# A minibinder against an organic solvent tolerance-like domain

This site posed a mixed chemical problem. Aromatic and aliphatic side chains covered the face of a set of strands, an edge strand offered backbone hydrogen bonds, and a loop with several aspartates in and around it lay alongside. The target was an organic solvent tolerance-like N-terminal domain-containing protein from Hyphomicrobiales, and the binder was a three-helix minibinder of 66 residues.

Target sequence: MHNVLRQLFLIIIFACSVSTQSISSEKIKSFFSNSALNIESSSLEIIDSEKNAIFKGQVRIVNEDALLATDNLILHYSFDDITGDIQVEKITCEGNVLIEYENQVITSLNAVYDARANQLVFSDDVIISRDEGNAIKADKVSVDLNTMRIKMDSKSRVKAFITPNN

Starting binder sequence: MKKLSPKAVLIIILLANGGSVRLSPESRKIYREKRKALVENGYSDDEVRAATFQIAILLAIRDFNN

This is the structural model for those sequences.
Amino acid sequence: MHNVLRQLFLIIIFACSVSTQSISSEKIKSFFSNSALNIESSSLEIIDSEKNAIFKGQVRIVNEDALLATDNLILHYSFDDITGDIQVEKITCEGNVLIEYENQVITSLNAVYDARANQLVFSDDVIISRDEGNAIKADKVSVDLNTMRIKMDSKSRVKAFITPNN
Amino acid sequence: MKKLSPKAVLIIILLANGGSVRLSPESRKIYREKRKALVENGYSDDEVRAATFQIAILLAIRDFNN
Repeated sequence: MHNVLRQLFLIIIFACSVSTQSISSEKIKSFFSNSALNIESSSLEIIDSEKNAIFKGQVRIVNEDALLATDNLILHYSFDDITGDIQVEKITCEGNVLIEYENQVITSLNAVYDARANQLVFSDDVIISRDEGNAIKADKVSVDLNTMRIKMDSKSRVKAFITPNN
Repeated sequence: MKKLSPKAVLIIILLANGGSVRLSPESRKIYREKRKALVENGYSDDEVRAATFQIAILLAIRDFNN
């Protein structure tokens, strides 16, 4: 049930809704379980010896409510030859990262999901925006998905931009 | 769209299932039987690992389609 895209989207919603948990496990489960997943890129290379799948060139991963776009995506997976199970260990997004879920958008130059640490890190020119006029800018945003703690770092000040209601 | 290889289909299923693909109880039984047969026939660890990966891919796709 722990879809990487679902994990990313929970963080966005949680960061923008300080006092309320607006998404139940059933809603999240139905969202990802019932959605068609569309993956596009200029190429896909699977390197068995390194347990990597490399999506290159205008990578887009789209389901019903979400979009992930980046220039390059590397999926690191593991295979347990005793059980036959396969798991994501890490996802690295390199270049022009865009994540879109409902009214929320995150952009950055890079992103890394580490499944073992259950941690999501956006780095270099991170912008988190929701609806018109609400945005946070940082150099790095780290999310511990176990605790839902969010750490935002910047060499200068972290900036928030809020537009009055029209 | 070109027809996707079984490995490409597995990668898509892996992403769609939240980063994990676990064999159904029925498929895991088949997997263990096939793996046991390979070991008993004296194949090396590397050969068993490669063959079982292909078996796991096909079983995972079958589970996903059921």

All structures and effects on binding described here were computed, not measured in a laboratory. Each variant was made from the template, meaning the best design up to that point, and replaced it only by ranking higher. Target residues are always identified as such, and all others belong to the binder.

## The first helix and the adjoining turn

Leu14Trp and Leu15Met changed neighbours in the first helix. Leu14 had rested against target Tyr77, Ile86, Gln87 and Val88, and Leu15 against target Leu75. Predicted affinity worsened greatly. The variant could not be placed reliably on the target, so its contacts were unknown. Tryptophan may have been too large for the space that leucine filled, although its effect could not be separated from that of the methionine.

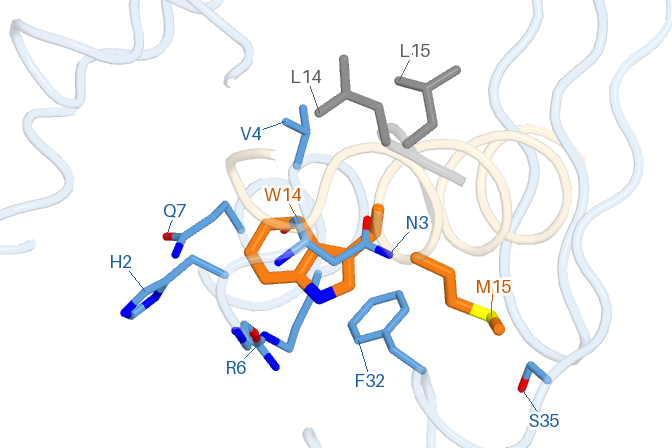
Leu14Trp and Leu15Met laid onto the template's pose near target Val4, Arg6, Gln7 and Phe32, with old side chains gray, new ones orange and target residues blue. Each close-up shows one of several predicted models, with close polar atoms joined by dashes; a bond that most other predictions lack is treated as absent in the text.

Gly18Leu and Gly19Ile added side chains to the turn after that helix. Gly18 had no consistent partner, while Gly19 made a backbone hydrogen bond with target Val88. Of the two designs, the template was the better predicted binder. In a different pose, Leu18 met target Phe31 and Phe32, and Ile19 met target Leu75 and Val88 without the hydrogen bond. The added hydrophobic contact apparently did not compensate for disturbing the backbone pairing.

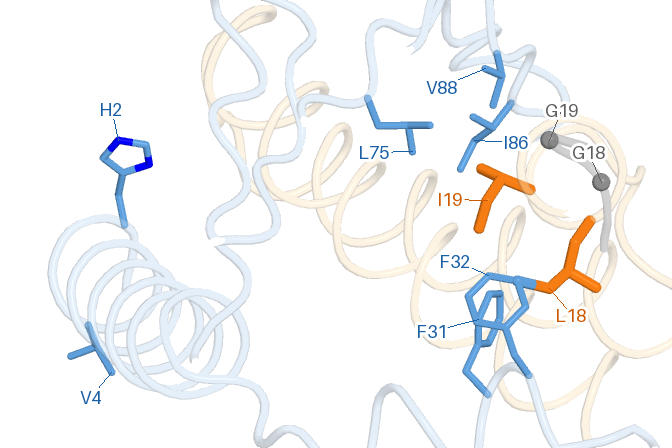
Gly18Leu and Gly19Ile with target Phe31, Phe32, Leu75 and Val88.

## The hydrophobic face and the strand edge

Phe53Leu replaced a third-helix ring that lay against target Phe79 and Ile86. Carrying this mutation, the binder was predicted to bind more weakly than the template. Leu53 still contacted target Phe79 but no longer target Ile86, which suggested that the larger, flatter ring was needed to span both.

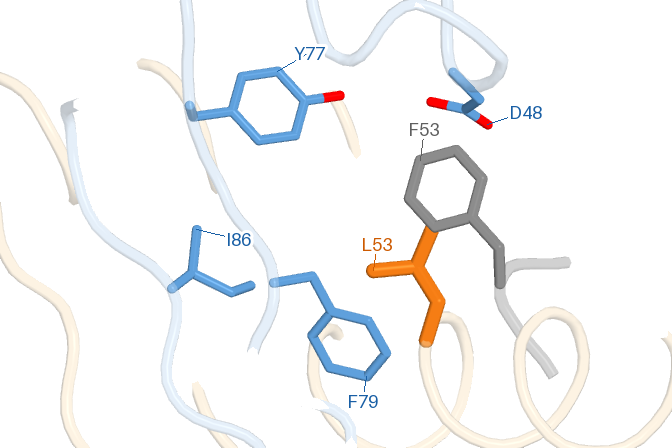
Phe53Leu with target Asp48, Tyr77, Phe79 and Ile86.

Ile11Met was paired with Arg28Gln. In the first helix, Ile11 had nestled among target Ile46, Ala53, Phe55, Leu75 and Tyr77, and in the second, Arg28 had formed a salt bridge with target Asp85. Modelled affinity was roughly maintained, and the template stayed. In a shifted pose, Met11 kept those partners except target Phe55, while Gln28 only grazed target Thr83 and Asp85. The pocket seemed to accept a flexible hydrophobic substitute, and this salt bridge appeared dispensable.

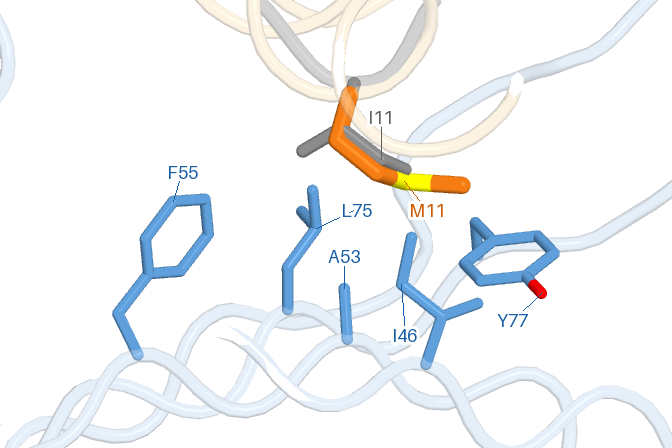
Ile11Met among target Ile46, Ala53, Phe55, Leu75 and Tyr77.

Ser20Arg and Gln54Asp altered a loop residue that brushed target Ile86 and Gln87 and a third-helix residue with no lasting contact. Between template and variant, the prediction favored the variant, which became the new template. The pose shifted, and Arg20 lay along target Gln87, while Asp54 remained without a partner. The longer side chain plausibly covered more of the strand edge, but either mutation could have supplied the gain.

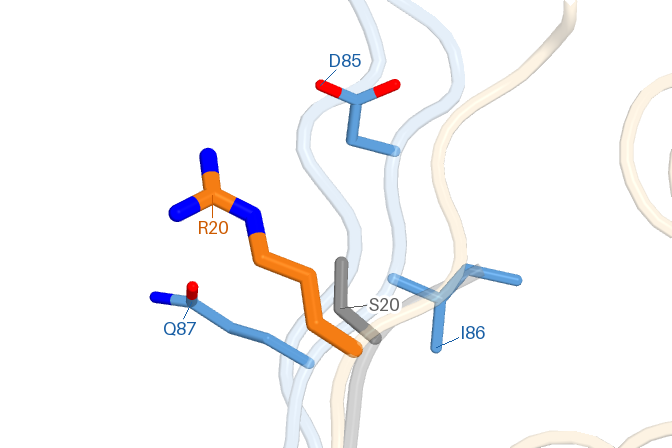
Ser20Arg beside target Asp85, Ile86 and Gln87.

Gly18Val and Leu23Gln both fell in the loop after the first helix. In this template, Gly18 lightly touched target Phe14 and Ser17, and Leu23 covered target Gly84 while its backbone hydrogen-bonded to target Asp85. With both mutations, predicted binding was severely impaired. No dependable pose emerged. A branched residue may have strained the turn, or glutamine may have suited the strand edge poorly.

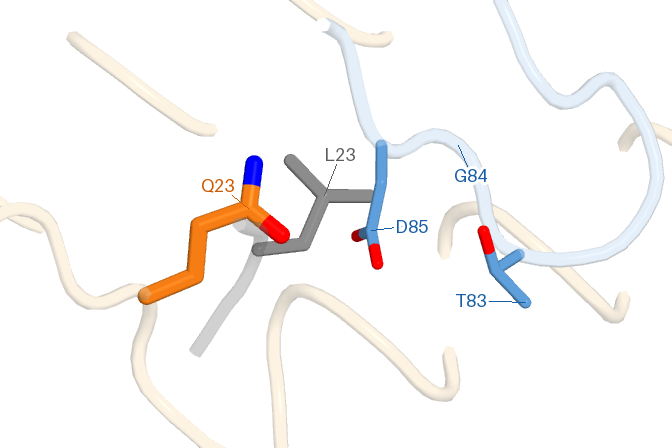
Leu23Gln laid onto the template's pose beside target Thr83, Gly84 and Asp85.

## The acidic loop and its neighbouring strands

Tyr31Ile and Phe53Ser replaced two aromatic residues. From the second helix, Tyr31 had contacted target Phe79, Asp81, Thr83 and Gly84 and hydrogen-bonded to the backbone of that aspartate. Phe53 had spanned target Tyr77, Phe79 and Ile86. Computed affinity fell sharply. Ile31 only skimmed target Ile82, Thr83 and Gly84, and Ser53 retained just target Phe79. The shifted pose brought Arg28 to target Thr83 and Ile57 to target Phe79, but also put Asp54 near the like charge of target Asp48. Losing both rings probably removed much of the close packing on this side.

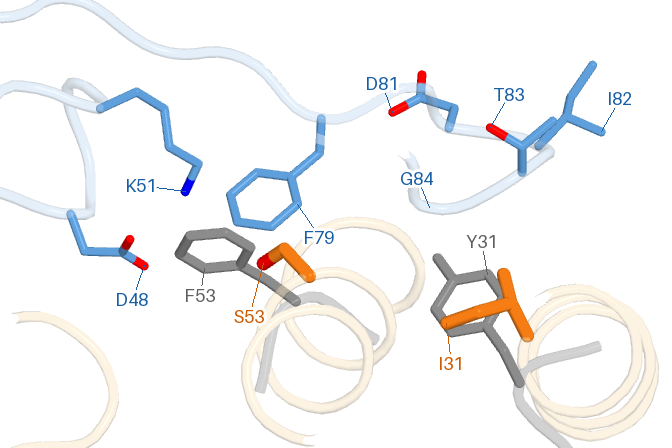
Tyr31Ile and Phe53Ser with target Asp48, Phe79, Asp81, Ile82, Thr83 and Gly84.

Leu14Val shortened the leucine set against target Tyr77, Ile86, Gln87 and Val88, and Arg32Val changed a second-helix residue that just reached target Ile82. Of the two designs, the template was expected to bind better. After a shift in pose, Val14 held only target Ile86, while Val32 remained as marginal as the arginine. The likelier cause was that valine was too short for position 14, though this mutation was not tested alone.

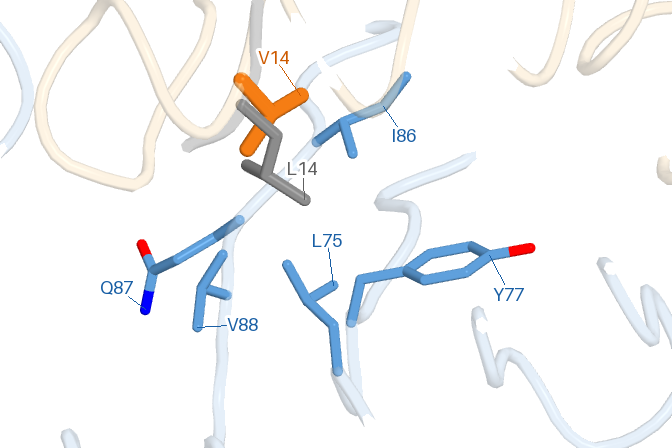
Leu14Val with target Leu75, Tyr77, Ile86, Gln87 and Val88.

Lys2His and Leu23His changed a residue near the amino terminus with no regular partner and the loop leucine that engaged target Gly84 and Asp85. Carrying both, the binder was essentially unchanged in predicted binding, so the template was kept. His23 lay against target Gly84 and hydrogen-bonded to its backbone. Contacts from positions 22 and 23 to target Asp85 lapsed, while Val21, Arg28 and Arg35 gained contacts with target Ile86, Thr83 and Ile82, respectively. These exchanges may have cancelled out.

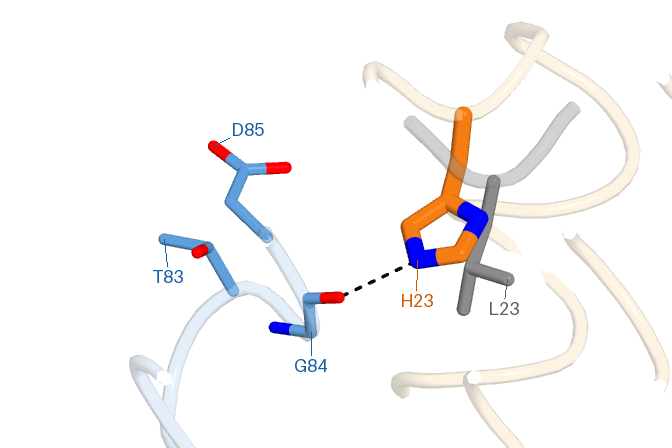
Leu23His beside target Thr83, Gly84 and Asp85.

Val21Tyr came with Arg49Asn. Val21, in the loop, had paired its backbone with that of target Ile86. Arg49, in the third helix, had leaned on target Phe79 and formed a salt bridge with target Asp81. Predicted affinity dropped steeply. Tyr21 preserved the backbone bond, but Asn49 scarcely reached target Lys51, Phe79 and Asp81. As the pose moved, Arg20 gained a hydrogen bond to target Gln87, while Leu14 lost target Tyr77 and Phe53 lost target Ile86. The missing charge pair was a plausible cause, as was displacement by the bulky tyrosine.

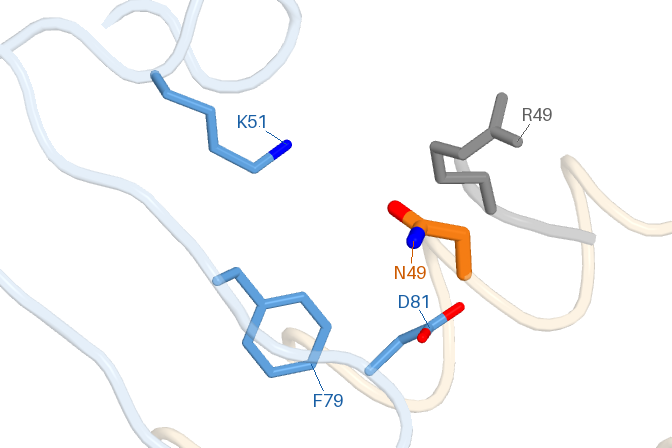
Arg49Asn with target Lys51, Phe79 and Asp81.

Val21Gln and Tyr31Ser placed polar side chains at the backbone pairing with target Ile86 and at the tyrosine's seat on target Phe79, Asp81, Thr83 and Gly84. The template was by far the better predicted binder of the two. The variant had no trustworthy placement. Serine presumably could not replace the ring's surface or the reach of its hydroxyl, although Gln21 may also have contributed.

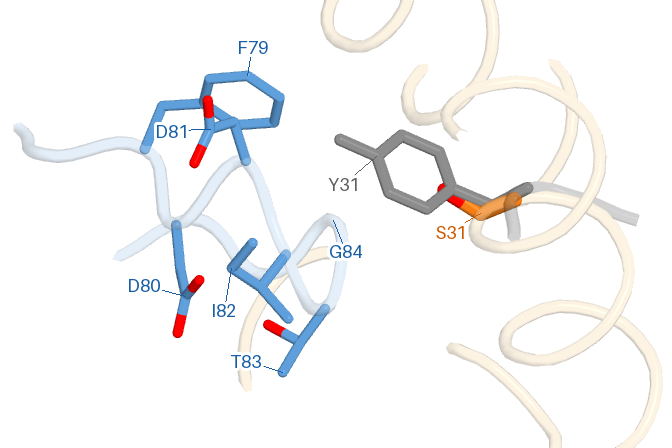
Tyr31Ser laid onto the template's pose beside the target stretch from Phe79 to Gly84.

## The turn and the margins of the interface

Gly18Val and Val21Glu changed the glycine that brushed target Phe14 and Ser17 and the valine paired with target Ile86. With these mutations, the binder was greatly impaired in modelled binding. Its position on the target was again uncertain. Both variants containing Val18 had now behaved this way, consistent with a strained turn, but a new negative charge near the target's acidic loop could also have hurt.

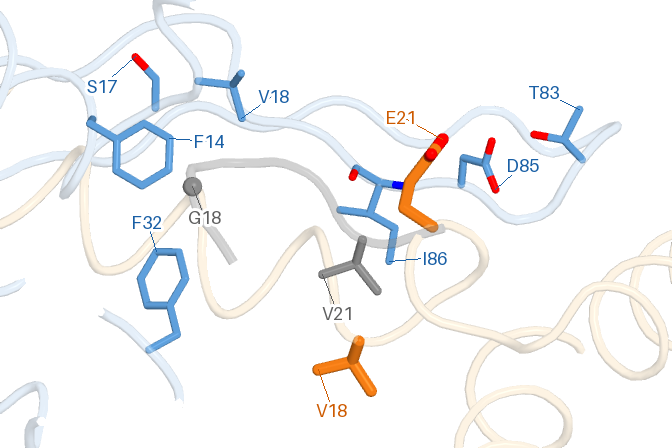
Gly18Val and Val21Glu laid onto the template's pose with target Phe14, Ser17, Asp85 and Ile86.

Val9Gln altered a first-helix residue with no persistent target contact, and Thr52Ser trimmed a third-helix residue at the fringe of target Phe79 and Asp81. Predicted affinity improved, and both mutations entered the template. In the adjusted pose, Ser52 settled against target Phe79 and Arg35 gained a salt bridge with target Asp81, while Gln9 stayed unengaged. Removing a methyl group may have allowed a closer fit, though an indirect benefit from Gln9 could not be excluded.

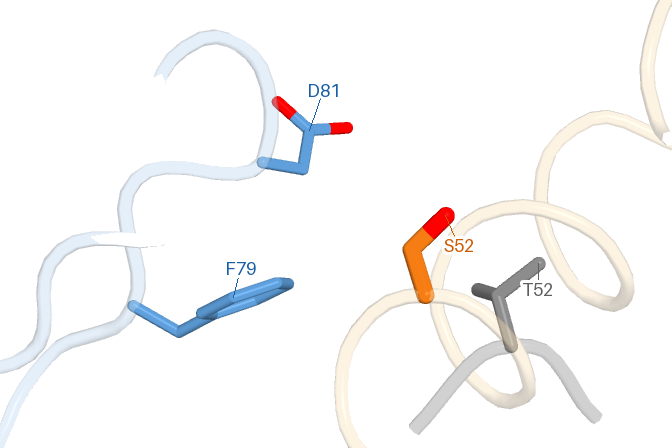
Thr52Ser beside target Phe79 and Asp81.

Lys7Arg was combined with Asn65Gly. Lys7, in the first helix, had lain against target Ile46 and formed a salt bridge with target Asp48, whereas Asn65, at the end of the third helix, had no stable partner. Neither design was clearly the better predicted binder, and the template stood. Despite a shift in pose, Arg7 reproduced the lysine's contacts and Gly65 added none. Either long, positive side chain seemed adequate at position 7.

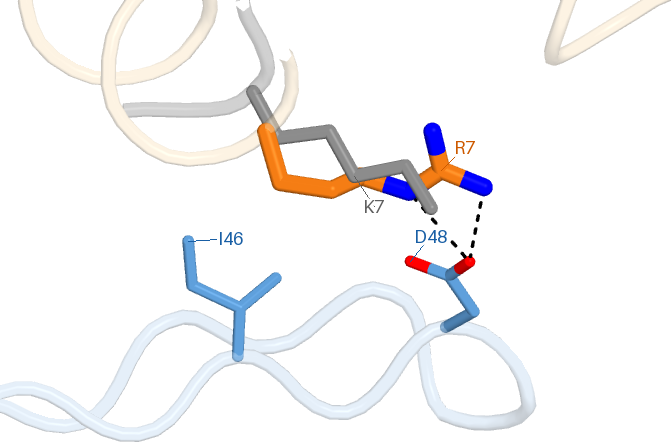
Lys7Arg with target Ile46 and Asp48.

Ala8Ser and Gly18Ile changed a first-helix alanine in slight contact with target Leu44 and Ile46 and the turn glycine, which had no regular partner in this template. Carrying the pair, the binder was predicted to bind less well. Ser8 kept the same faint contacts, Ile18 grazed target Tyr113, and a shift in pose brought Leu14 against target Leu75. These contacts did not explain the loss, which may instead have come from restricting the turn's backbone.

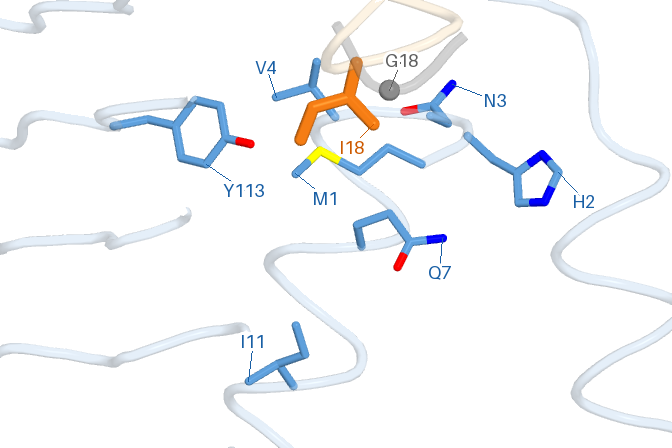
Gly18Ile with target His2, Asn3, Val4, Gln7 and Tyr113.

Ile57Thr put a smaller, more polar residue at a third-helix position that had only brushed target Ile86. Computed affinity improved, and this variant became the template. Thr57 made no sustained contact, but the pose shifted and Ile12, in the first helix, came to rest against target Ile39. The benefit therefore seemed indirect, perhaps arising from how the helices settled onto the target.

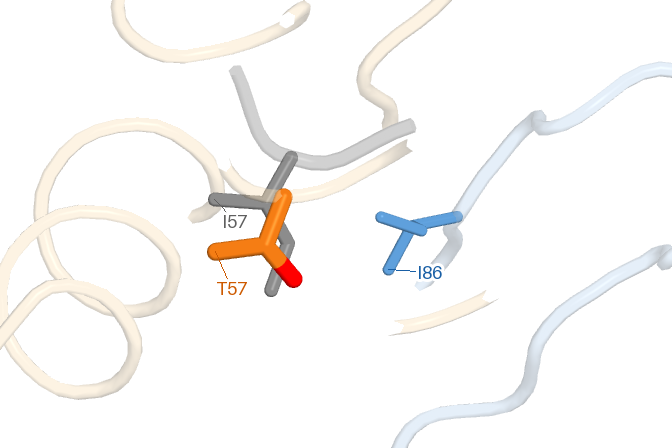
Ile57Thr near target Ile86.

Gly18Ser added a small side chain to the turn, where Gly18 now made a backbone hydrogen bond with target Val4. Of the two designs, the template had the stronger predicted binding. Ser18 lost that bond, Ile12 parted from target Ile39, and Leu15 parted from target Phe55. Glycine can adopt backbone angles that are costly for other residues, and a need for such a conformation would fit every substitution tried here.

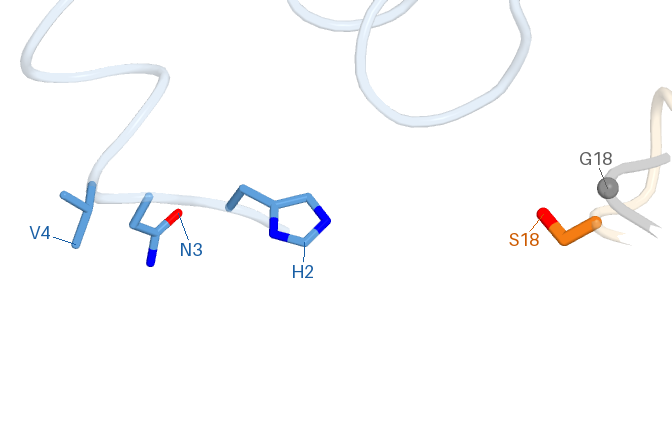
Gly18Ser beside target His2, Asn3 and Val4.

## The interface as a whole

The best design carried Val9Gln, Ser20Arg, Thr52Ser, Gln54Asp and Ile57Thr. It ranked far above the start in predicted binding, and its interface was modelled with confidence.

Final binder sequence: MKKLSPKAQLIIILLANGGRVRLSPESRKIYREKRKALVENGYSDDEVRAASFDIATLLAIRDFNN

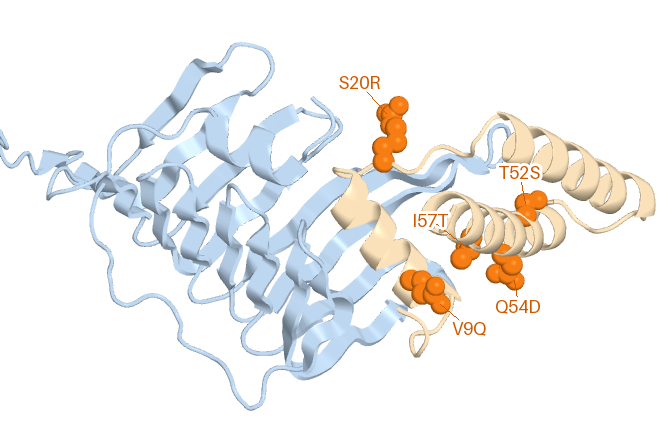
The final complex, with the target pale blue, the binder pale orange and the side chains that differ from the start as orange spheres.

On the target's hydrophobic face, the predictions favored nonpolar side chains at positions 11, 12, 14 and 15, bordered by lysine or arginine at 7 to meet target Asp48. Methionine was tolerated at 11, but variants with tryptophan or valine in place of Leu14 fared worse, each alongside another mutation. Phenylalanine outperformed leucine at 53, apparently by bridging target Phe79 and Ile86.

Along the strand edge, they favored keeping Gly19 and Val21 paired with the backbone of target Val88 and Ile86, with Arg20 against target Gln87 and leucine or histidine at 23. Replacing Gly18 was the clearest change to avoid, since every variant that did so ranked lower, including the one with serine alone.

At the acidic loop, the favored arrangement had Tyr31 lying across the target's backbone and Arg35 and Arg49 paired with target Asp81, while the salt bridge from Arg28 seemed optional. Nearby, the best design had small polar residues at 52 and 57. Its Asp54 sat close to target Asp48 and was never shown to help by itself. Although the evidence came from paired mutations, the predictions argued against giving up either the ring of Tyr31 or the reach and charge of Arg49.